The target is purine nucleoside phosphorylase from Facklamia.

Target sequence: MKLENFEEKGLKVFLAGASFNFRQAKLQEEAFCQQINLALKSGGFPEGTLYSGKQVHGDRIEYCGGQNGQEEAFGRSFMDTDGLITDKSEVILMTKFADCTPILLYDPVKKAQCLVHSGWRGSAKEIGRKAVQSMQAHFNSQLKDLMAMVGPSIGQVDYQVDEVVYQAFEKRSDRMSYFKPDPHEAGKYYLDMTQANVCLLLDAGLKESQIYADTRSTFSSSQLHSARREGTNYQLNAIFSMIQA

Starting binder sequence: MKKVEVDVEDYEVTPETLKDIVIEYLRSKGAEEPIKVEYKDGKLIFFYDSDEEISEEEVYDYII

A model of the two together, with the target as the first chain:
Amino acid sequence: MKLENFEEKGLKVFLAGASFNFRQAKLQEEAFCQQINLALKSGGFPEGTLYSGKQVHGDRIEYCGGQNGQEEAFGRSFMDTDGLITDKSEVILMTKFADCTPILLYDPVKKAQCLVHSGWRGSAKEIGRKAVQSMQAHFNSQLKDLMAMVGPSIGQVDYQVDEVVYQAFEKRSDRMSYFKPDPHEAGKYYLDMTQANVCLLLDAGLKESQIYADTRSTFSSSQLHSARREGTNYQLNAIFSMIQA
Amino acid sequence: MKKVEVDVEDYEVTPETLKDIVIEYLRSKGAEEPIKVEYKDGKLIFFYDSDEEISEEEVYDYII
Repeated sequence: MKLENFEEKGLKVFLAGASFNFRQAKLQEEAFCQQINLALKSGGFPEGTLYSGKQVHGDRIEYCGGQNGQEEAFGRSFMDTDGLITDKSEVILMTKFADCTPILLYDPVKKAQCLVHSGWRGSAKEIGRKAVQSMQAHFNSQLKDLMAMVGPSIGQVDYQVDEVVYQAFEKRSDRMSYFKPDPHEAGKYYLDMTQANVCLLLDAGLKESQIYADTRSTFSSSQLHSARREGTNYQLNAIFSMIQA
Repeated sequence: MKKVEVDVEDYEVTPETLKDIVIEYLRSKGAEEPIKVEYKDGKLIFFYDSDEEISEEEVYDYII
């Protein structure tokens, strides 16, 4: 699976990185809208209705129909929402991230997409599996038809977490394939969030051939924002995705 | 009794969501209930009893 396969199959995808900033809480409304408009222009998006969620590191996924949700200057939104799902070609989905894992699902047969934000909390709550189930429930998607994009996220060597985060995955039998104990600090671990979410999609029934993993680290890539690198003044990347008519 | 302060402007979530996440973290680190929370001058201030002192940096890393 290559990133180009999404556009070949009818999904426009654009990652807006360090040249942009989508930290809505720190921007004036007009400035935030300008960042969105610049990103949509840069990605070559036709006119559409943009949806975003007020991300809370949960697992809620909302259907984006074009007319529902809360009206915003930039488009439409949902409160307390970390995932967005649609089968409308006039809808653009947006997710914001700076270390957390974006996950994009596309069904080229049913012409449907789901875009979710998955940090360690969302990964432990299995929002990626919920996204697969939502595609099946809303659109009768078949597992074999799904295409997945995972990442980029903060890389494992850059993402030290503590015992609380490690224990949140205690029921996952595959936990040791994406956690590595820190040999120098007891109770600390390095987490591979991209790999954790790839493992989750495989466990949900996707095959490796259906998954594109962007393995860049947001922390170490100069083209991406990272909250861990930038501290409390961090900025946000975004992914935009739209089904081509 | 120990305390930790977090600036609500440091996060993209609402103060209510931030409060819930921080309380969850403090409980997970062994803090005894009840955990007292005050909201003053854009900051959430948590007062807790625990064997561990939890820093603002640890809270940030937990959320981010």

All structures and binding effects described here are inferred by computation, not observed in experiments.

## Design 1

Q: The binder's loop residue Val13 rests on target Val56, and its terminal Ile64 on target Ala227 and Tyr234. What does V13L+I64W do to binding?

A: It is predicted to enhance binding, and this design becomes the template for further substitutions. Leu13 and Trp64 keep those contacts, and the Trp64 backbone adds a hydrogen bond to target Tyr159. Binder Glu12 also gains hydrogen bonds with target Gln24 and Tyr234. Larger hydrophobic groups may seat the binder better, though neither substitution can be credited alone.

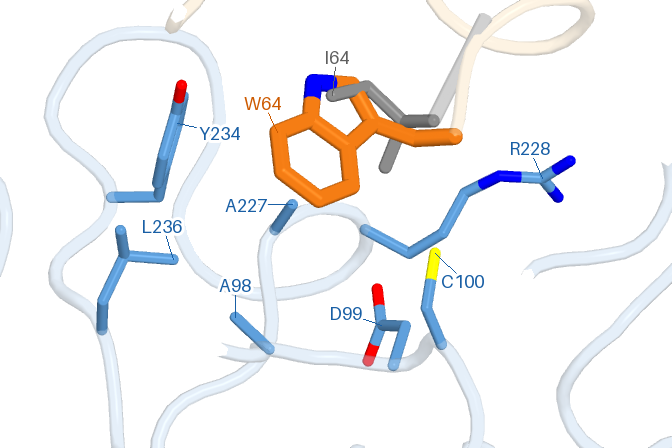
I64W near target Cys100, Ala227 and Tyr234, with the old side chain gray, the new one orange and the target's residues blue. Each close-up shows one of several predicted models, with close polar atoms joined by dashes; the description keeps to bonds found in a majority of the models.

## Design 2

Q: Binder Glu9, in the loop, touches target Lys26 and hydrogen-bonds through its backbone to target Arg23. Ser28, in the binder's first helix, touches target Val164. How would you characterise the impact of E9K+S28Q on the bound state?

A: The modelled bound state is essentially unaltered, so the template stays. Lys9 loses the Lys26 contact but keeps the backbone bond, and Gln28 still meets Val164. Neither original side chain seems essential.

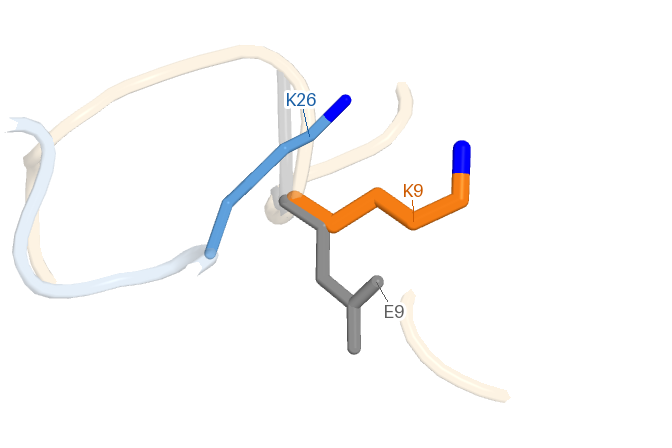
E9K beside target Lys26.

## Design 3

Q: Asp61, in the binder's second helix, lies against target Arg228, forming a salt bridge and a backbone hydrogen bond. If E9K+D61Q went in, again replacing the glutamate beside target Lys26, would the complex be more or less stable?

A: About equally stable, by prediction, and the template is kept. Lys9 behaves as before. Neutral Gln61 gives up the salt bridge but retains the packing and backbone bond, suggesting that these matter more than charge.

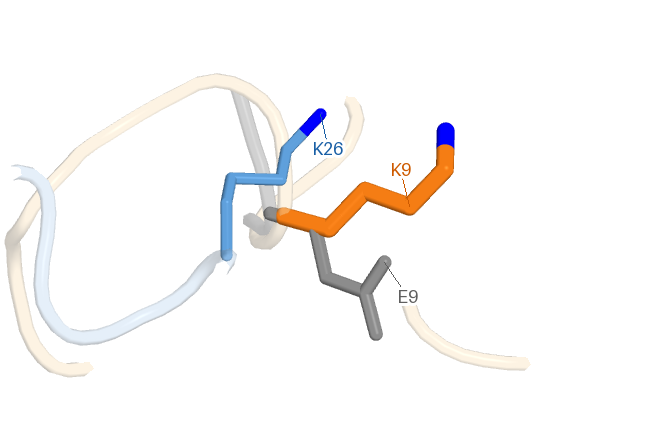
E9K and the neighbouring target residue Lys26.

## Design 4

Q: Ile21, in the binder's first helix, only grazes target Val56 and Arg121, while binder Ser28 touches target Val164. In which direction does I21M+S28Q shift affinity?

A: Neither direction; predicted affinity is about unchanged, and so is the choice of template. Flexible Met21 reaches target His57 and Arg121, Gln28 stays on Val164, and binder Tyr62 gains a hydrogen bond to Arg121. The added contacts bring no evident benefit.

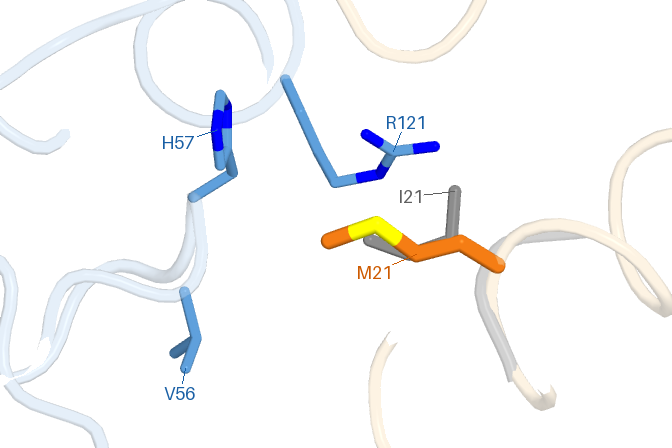
I21M among target Val56, His57 and Arg121.

## Design 5

Q: In the binder's first helix, Thr17 touches target Val56 and Lys29 forms a salt bridge with target Asp162. Would T17A+K29R disrupt binding?

A: No, it is expected to enhance binding, and this becomes the template. Ala17 still touches Val56, Arg29 trades the salt bridge for contact with target Val164, and binder Tyr62 picks up target Val165. Alanine's preference for helices and better coverage of these valines are both plausible contributors.

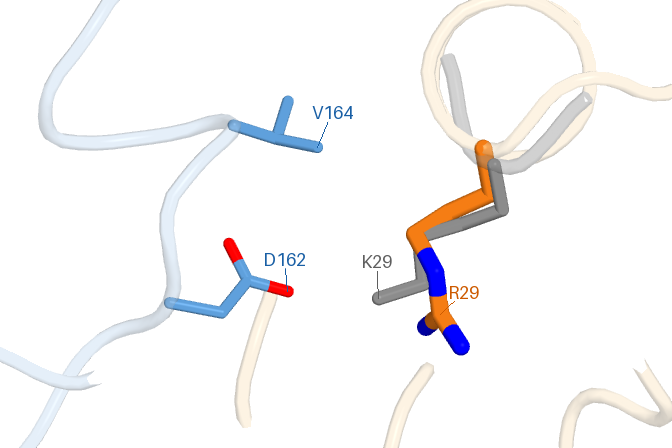
K29R near target Asp162 and Val164.

## Design 6

Q: The binder's loop residue Tyr11 brushes target Arg23 and Tyr234, and binder Asp61 engages target Arg228. Assume Y11E+D61V were introduced. Is binding predicted to drop?

A: Yes, it is predicted to drop sharply, so both substitutions are dropped. Glu11 forms a salt bridge with target Lys54, while Val61 leaves Arg228 for target Trp120 and Val161. Binder Glu9 and Glu12 lose bonds to Arg23. The binder appears to shift, perhaps because branched valine suits a helix poorly or because Tyr11 supported the loop.

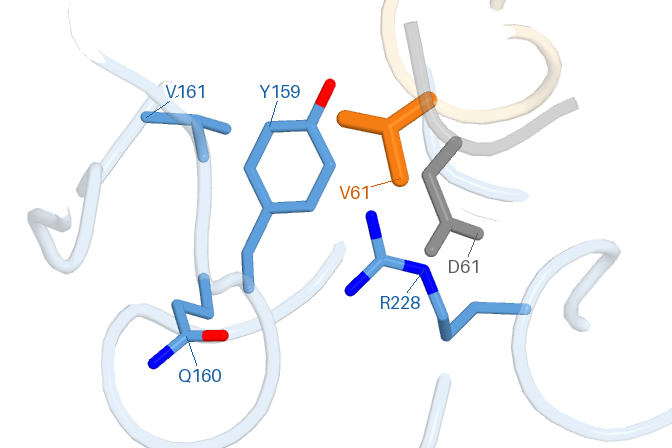
D61V with target Tyr159, Val161 and Arg228.

## Design 7

Q: Binder Glu9 and Asp10 make backbone hydrogen bonds to target Arg23 and Tyr234 respectively, and Asp10 also touches target Thr232. What does E9T+D10E do to binding?

A: It severely impairs predicted binding, and the template stands. The variant cannot be placed reliably, so its contacts offer no explanation. Since position 9 accepted lysine, the longer Glu10 is a suspect, but branched Thr9 could also distort the loop.

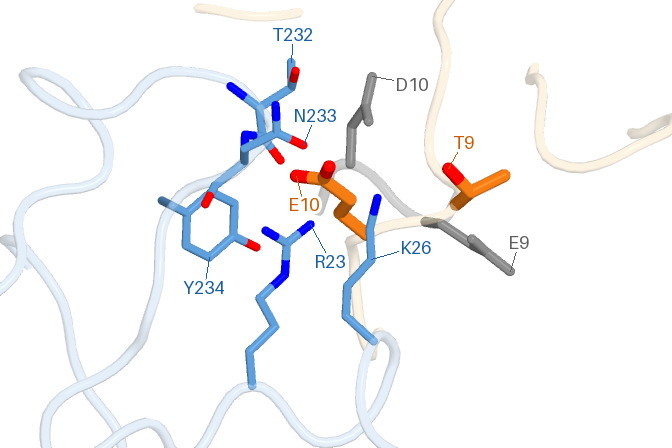
D10E and E9T laid onto the earlier design's pose, near target Arg23, Lys26, Thr232 and Tyr234.

## Design 8

Q: Binder Asp61 pairs with target Arg228. Binder Trp64 contacts target Cys100, Ala227 and Tyr234, with a backbone bond to target Tyr159. How does D61Y+W64I affect the bound state?

A: The bound state is predicted to be stabilised, making this the template. Tyr61 loses the salt bridge but keeps the packing and backbone bond with Arg228; aromatic rings often lie favorably against arginine. Ile64 exchanges Cys100 for Arg228 and keeps its other partners, so tryptophan appears unnecessary. The gain comes even though binder Tyr60 loses hydrogen bonds to the backbone of target Ala227 and Gly231.

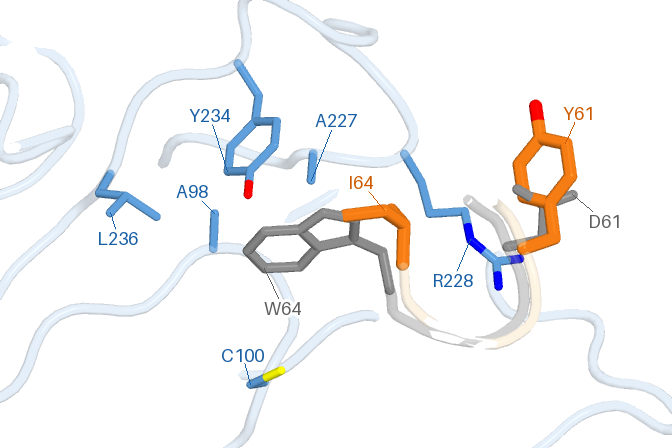
W64I and D61Y around target Cys100, Ala227, Arg228 and Tyr234.

## Design 9

Q: Binder Arg29 touches target Val164. Tyr62, in the binder's second helix, covers target Trp120, Val164 and Val165. With R29Q+Y62A, would the complex be more or less stable?

A: Much less stable in the model, so the template is retained. Ala62 keeps only a backbone bond to Trp120, and Gln29 scarcely reaches Val164 or target Asp162. Together they probably leave this hydrophobic patch uncovered.

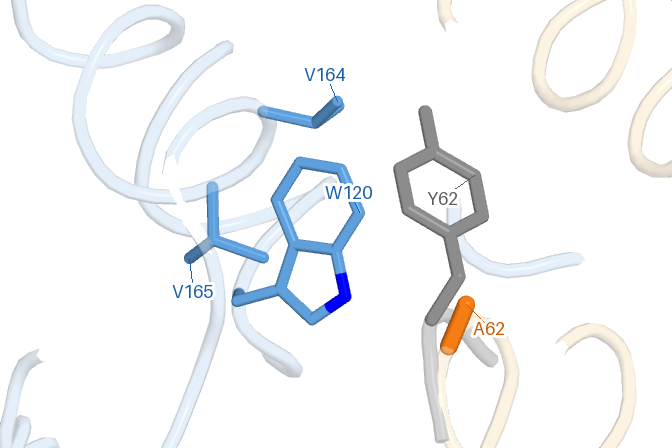
Y62A facing target Trp120, Val164 and Val165.

## Design 10

Q: The binder's loop residue Glu12 forms salt bridges with target Arg23 and Lys96, hydrogen-bonds with target Gln24, Ala25 and Tyr234, and touches target Leu236. Binder Ile21 rests on target Arg121. Which way does E12D+I21A shift affinity?

A: Downward; predicted affinity falls steeply, and the template stays. Asp12 holds only Arg23 and Tyr234, Ala21 hardly reaches Arg121, and binder Ile64 loses target Ala227 and Arg228. Aspartate keeps the charge but seems too short to span the site, though the smaller Ala21 may share the blame.

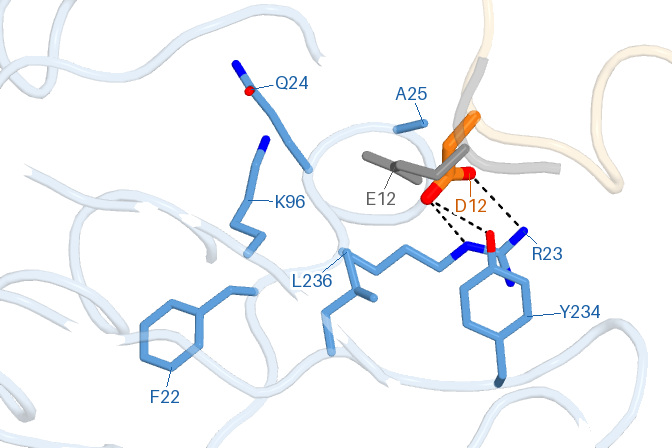
E12D among target Arg23, Gln24, Ala25, Lys96, Tyr234 and Leu236.

## Design 11

Q: Binder Leu13 sits on target Val56, and binder Tyr62 on target Trp120, Val164 and Val165. Would L13I+Y62R disrupt binding?

A: Yes, predicted binding is badly disrupted, and neither substitution is kept. No trustworthy bound arrangement emerges. One possibility is that Arg62 brings positive charge to a hydrophobic patch beside target Arg121, although an effect of Ile13 cannot be excluded.

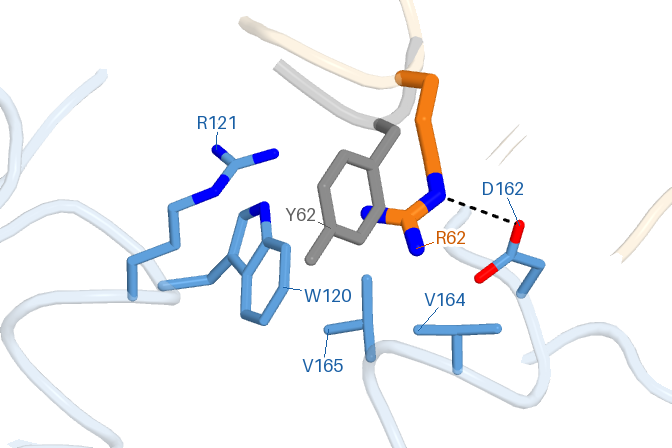
Y62R near target Trp120, Arg121, Val164 and Val165.

## Design 12

Q: Take the same binder residues, Leu13 on target Val56 and Tyr62 on the patch around target Trp120. If L13Q+Y62A were introduced, is binding predicted to drop?

A: Yes, heavily, so the template is unchanged. Gln13 keeps Val56 and hydrogen-bonds to target His57, but Ala62 makes only a backbone bond to target Arg121, a residue that binder Ile21 no longer contacts. Both designs containing Ala62 fare poorly, which points to the missing ring without isolating it.

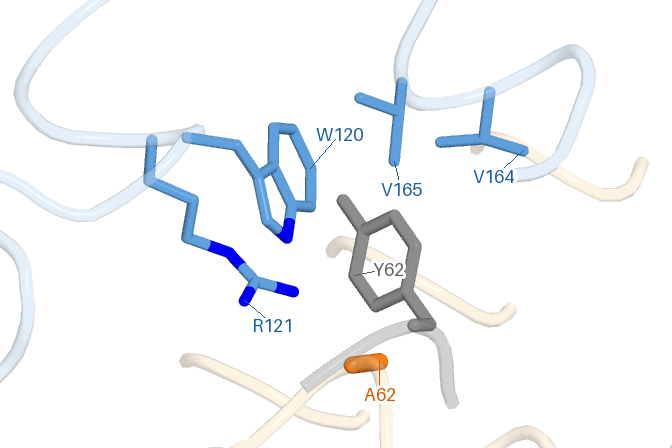
Y62A with target Trp120, Arg121, Val164 and Val165.

## Design 13

Q: Binder Leu13 and Ile21 lie against target Val56 and Arg121 respectively. What does L13Y+I21A do to binding?

A: It greatly impairs computed binding, and the template remains. Tyr13 keeps Val56 and both touches and hydrogen-bonds to target His57, while Ala21 nearly loses Arg121. Binder Glu12 loses its bonds to target Gln24 and Lys96. The bulky ring may displace the loop, or alanine may leave a gap beneath the helix.

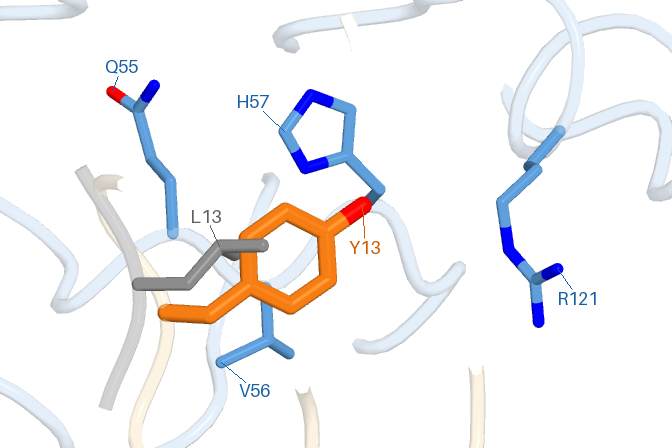
L13Y near target Gln55, Val56, His57 and Arg121.

## Design 14

Q: Binder Asp10 touches target Thr232, and binder Glu12 bridges target Arg23 and Lys96. What is the impact of D10S+E12W on the bound state?

A: The bound state is predicted to be strongly destabilised, so the template holds. The model finds no dependable placement. Tryptophan is bulky and cannot form glutamate's salt bridges, a likely cause, although Ser10 also removes a negative charge.

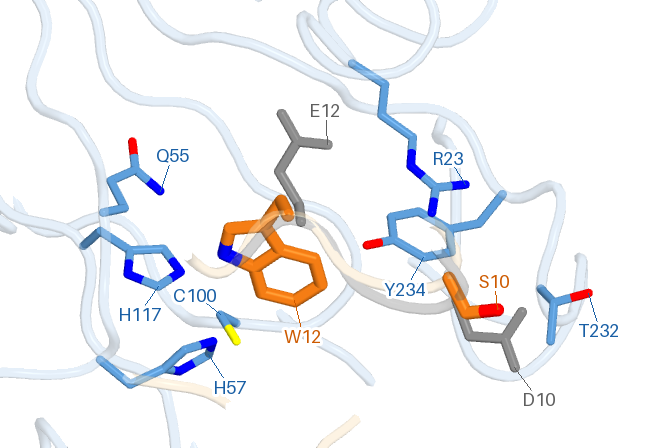
E12W and D10S with target residues including Arg23, His57, Thr232 and Tyr234.

## Design 15

Q: Binder Asp10 touches target Thr232, and Glu24, in the binder's first helix, rests against target Arg121 in a salt bridge. Would D10G+E24Q make the complex more or less stable?

A: Less stable by prediction, though the loss is more moderate, and the template is kept. Gly10 makes only glancing contacts, and Gln24 is left with a hydrogen bond to Arg121. A looser loop and a lost charge pair could each contribute.

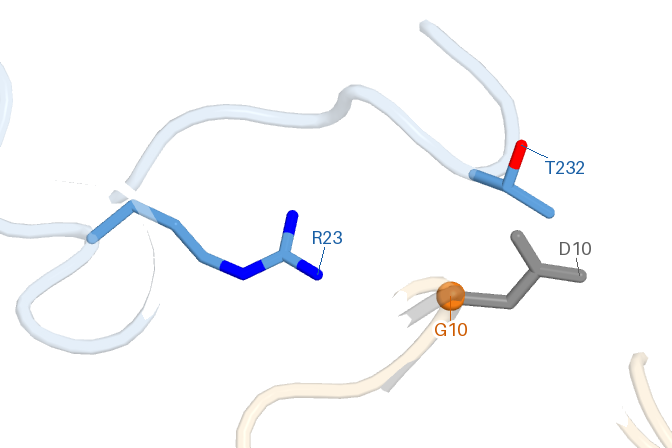
D10G beside target Arg23 and Thr232.

## Design 16

Q: Binder Glu12 spans target Arg23 and Lys96. Tyr25, in the binder's first helix, hydrogen-bonds to target Asp162 and touches target Val164. In which direction does E12D+Y25F shift affinity?

A: Downward; affinity is expected to fall a long way, and the template stays. Asp12 retains only target Leu236. Phe25, lacking the hydroxyl, loses the Asp162 bond, and both it and binder Arg29 leave Val164. Glutamate's reach again seems important, but the hydroxyl may matter too.

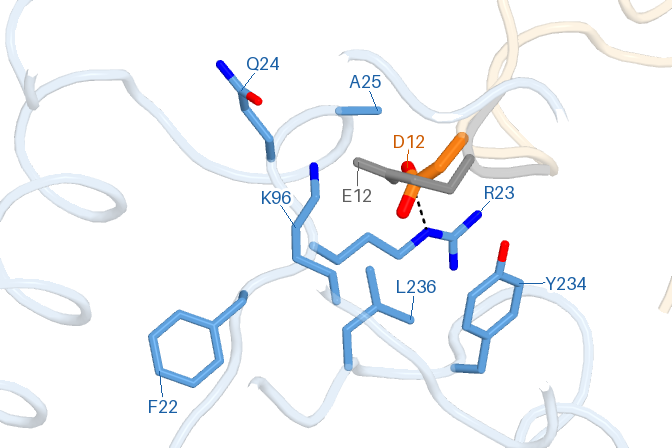
E12D with target Arg23, Ala25, Lys96, Tyr234 and Leu236.

## Design 17

Q: Binder Asp10 meets target Thr232, and binder Ile21 meets target Arg121. Would D10A+I21F disrupt binding?

A: Yes, predicted binding suffers greatly, and the template is retained. Ala10 keeps Thr232 and adds a backbone bond to target Arg23, while Phe21 touches target Val56 and His57 as well as Arg121. These contacts do not explain the loss, though every design replacing Asp10 has fared worse.

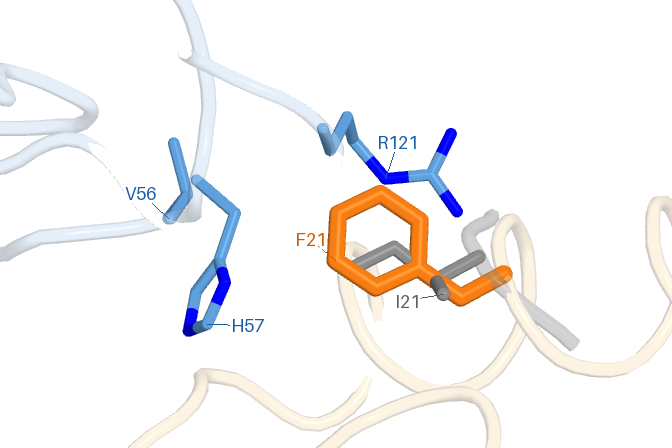
I21F among target Val56, His57 and Arg121.

## What the target wants

The best overall is design 8, which carries V13L+T17A+K29R+D61Y, with position 64 back to isoleucine. It is predicted to bind far better than the starting binder, with a confidently modelled interface.

Final binder sequence: MKKVEVDVEDYELTPEALKDIVIEYLRSRGAEEPIKVEYKDGKLIFFYDSDEEISEEEVYYYII

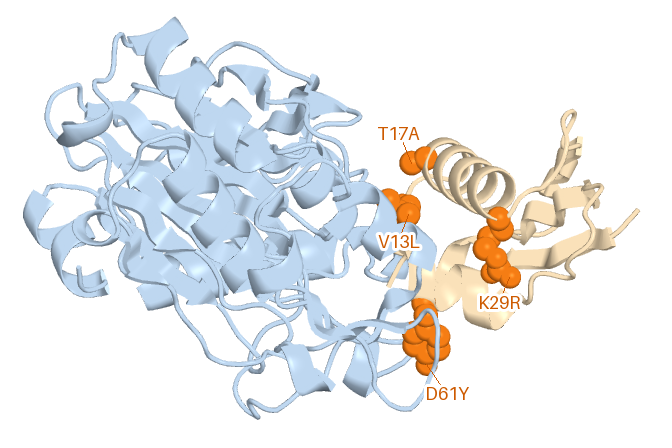
The whole final complex, with the target pale blue, the binder pale orange and side chains that differ from the start as orange spheres.

Because substitutions came in pairs, preferences at single positions remain inferences. In the binder's loop, the predictions favor Glu12, long enough to reach both target Arg23 and Lys96, together with Asp10 at target Thr232 and Leu13 on target Val56. Position 9 works mainly through its backbone and tolerates lysine.

Along the first helix, they favor small Ala17, isoleucine or methionine at 21, and acidic Glu24, the last two positions facing target Arg121. Binder Tyr25 supplies a hydroxyl for target Asp162 and joins binder Arg29 over target Val164.

Toward the C-terminus, they favor aromatic Tyr62 on target Trp120, Val164 and Val165, Tyr61 against target Arg228, and hydrophobic Ile64 at target Ala227 and Tyr234. The salt bridges from binder positions 29 and 61 appear dispensable.

The predictions argue against replacing binder Asp10, shortening or enlarging Glu12, putting alanine or phenylalanine at 21, and removing the ring at 62. They also caution against the Y11E+D61V pair, and against assuming that extra contacts alone make a better design.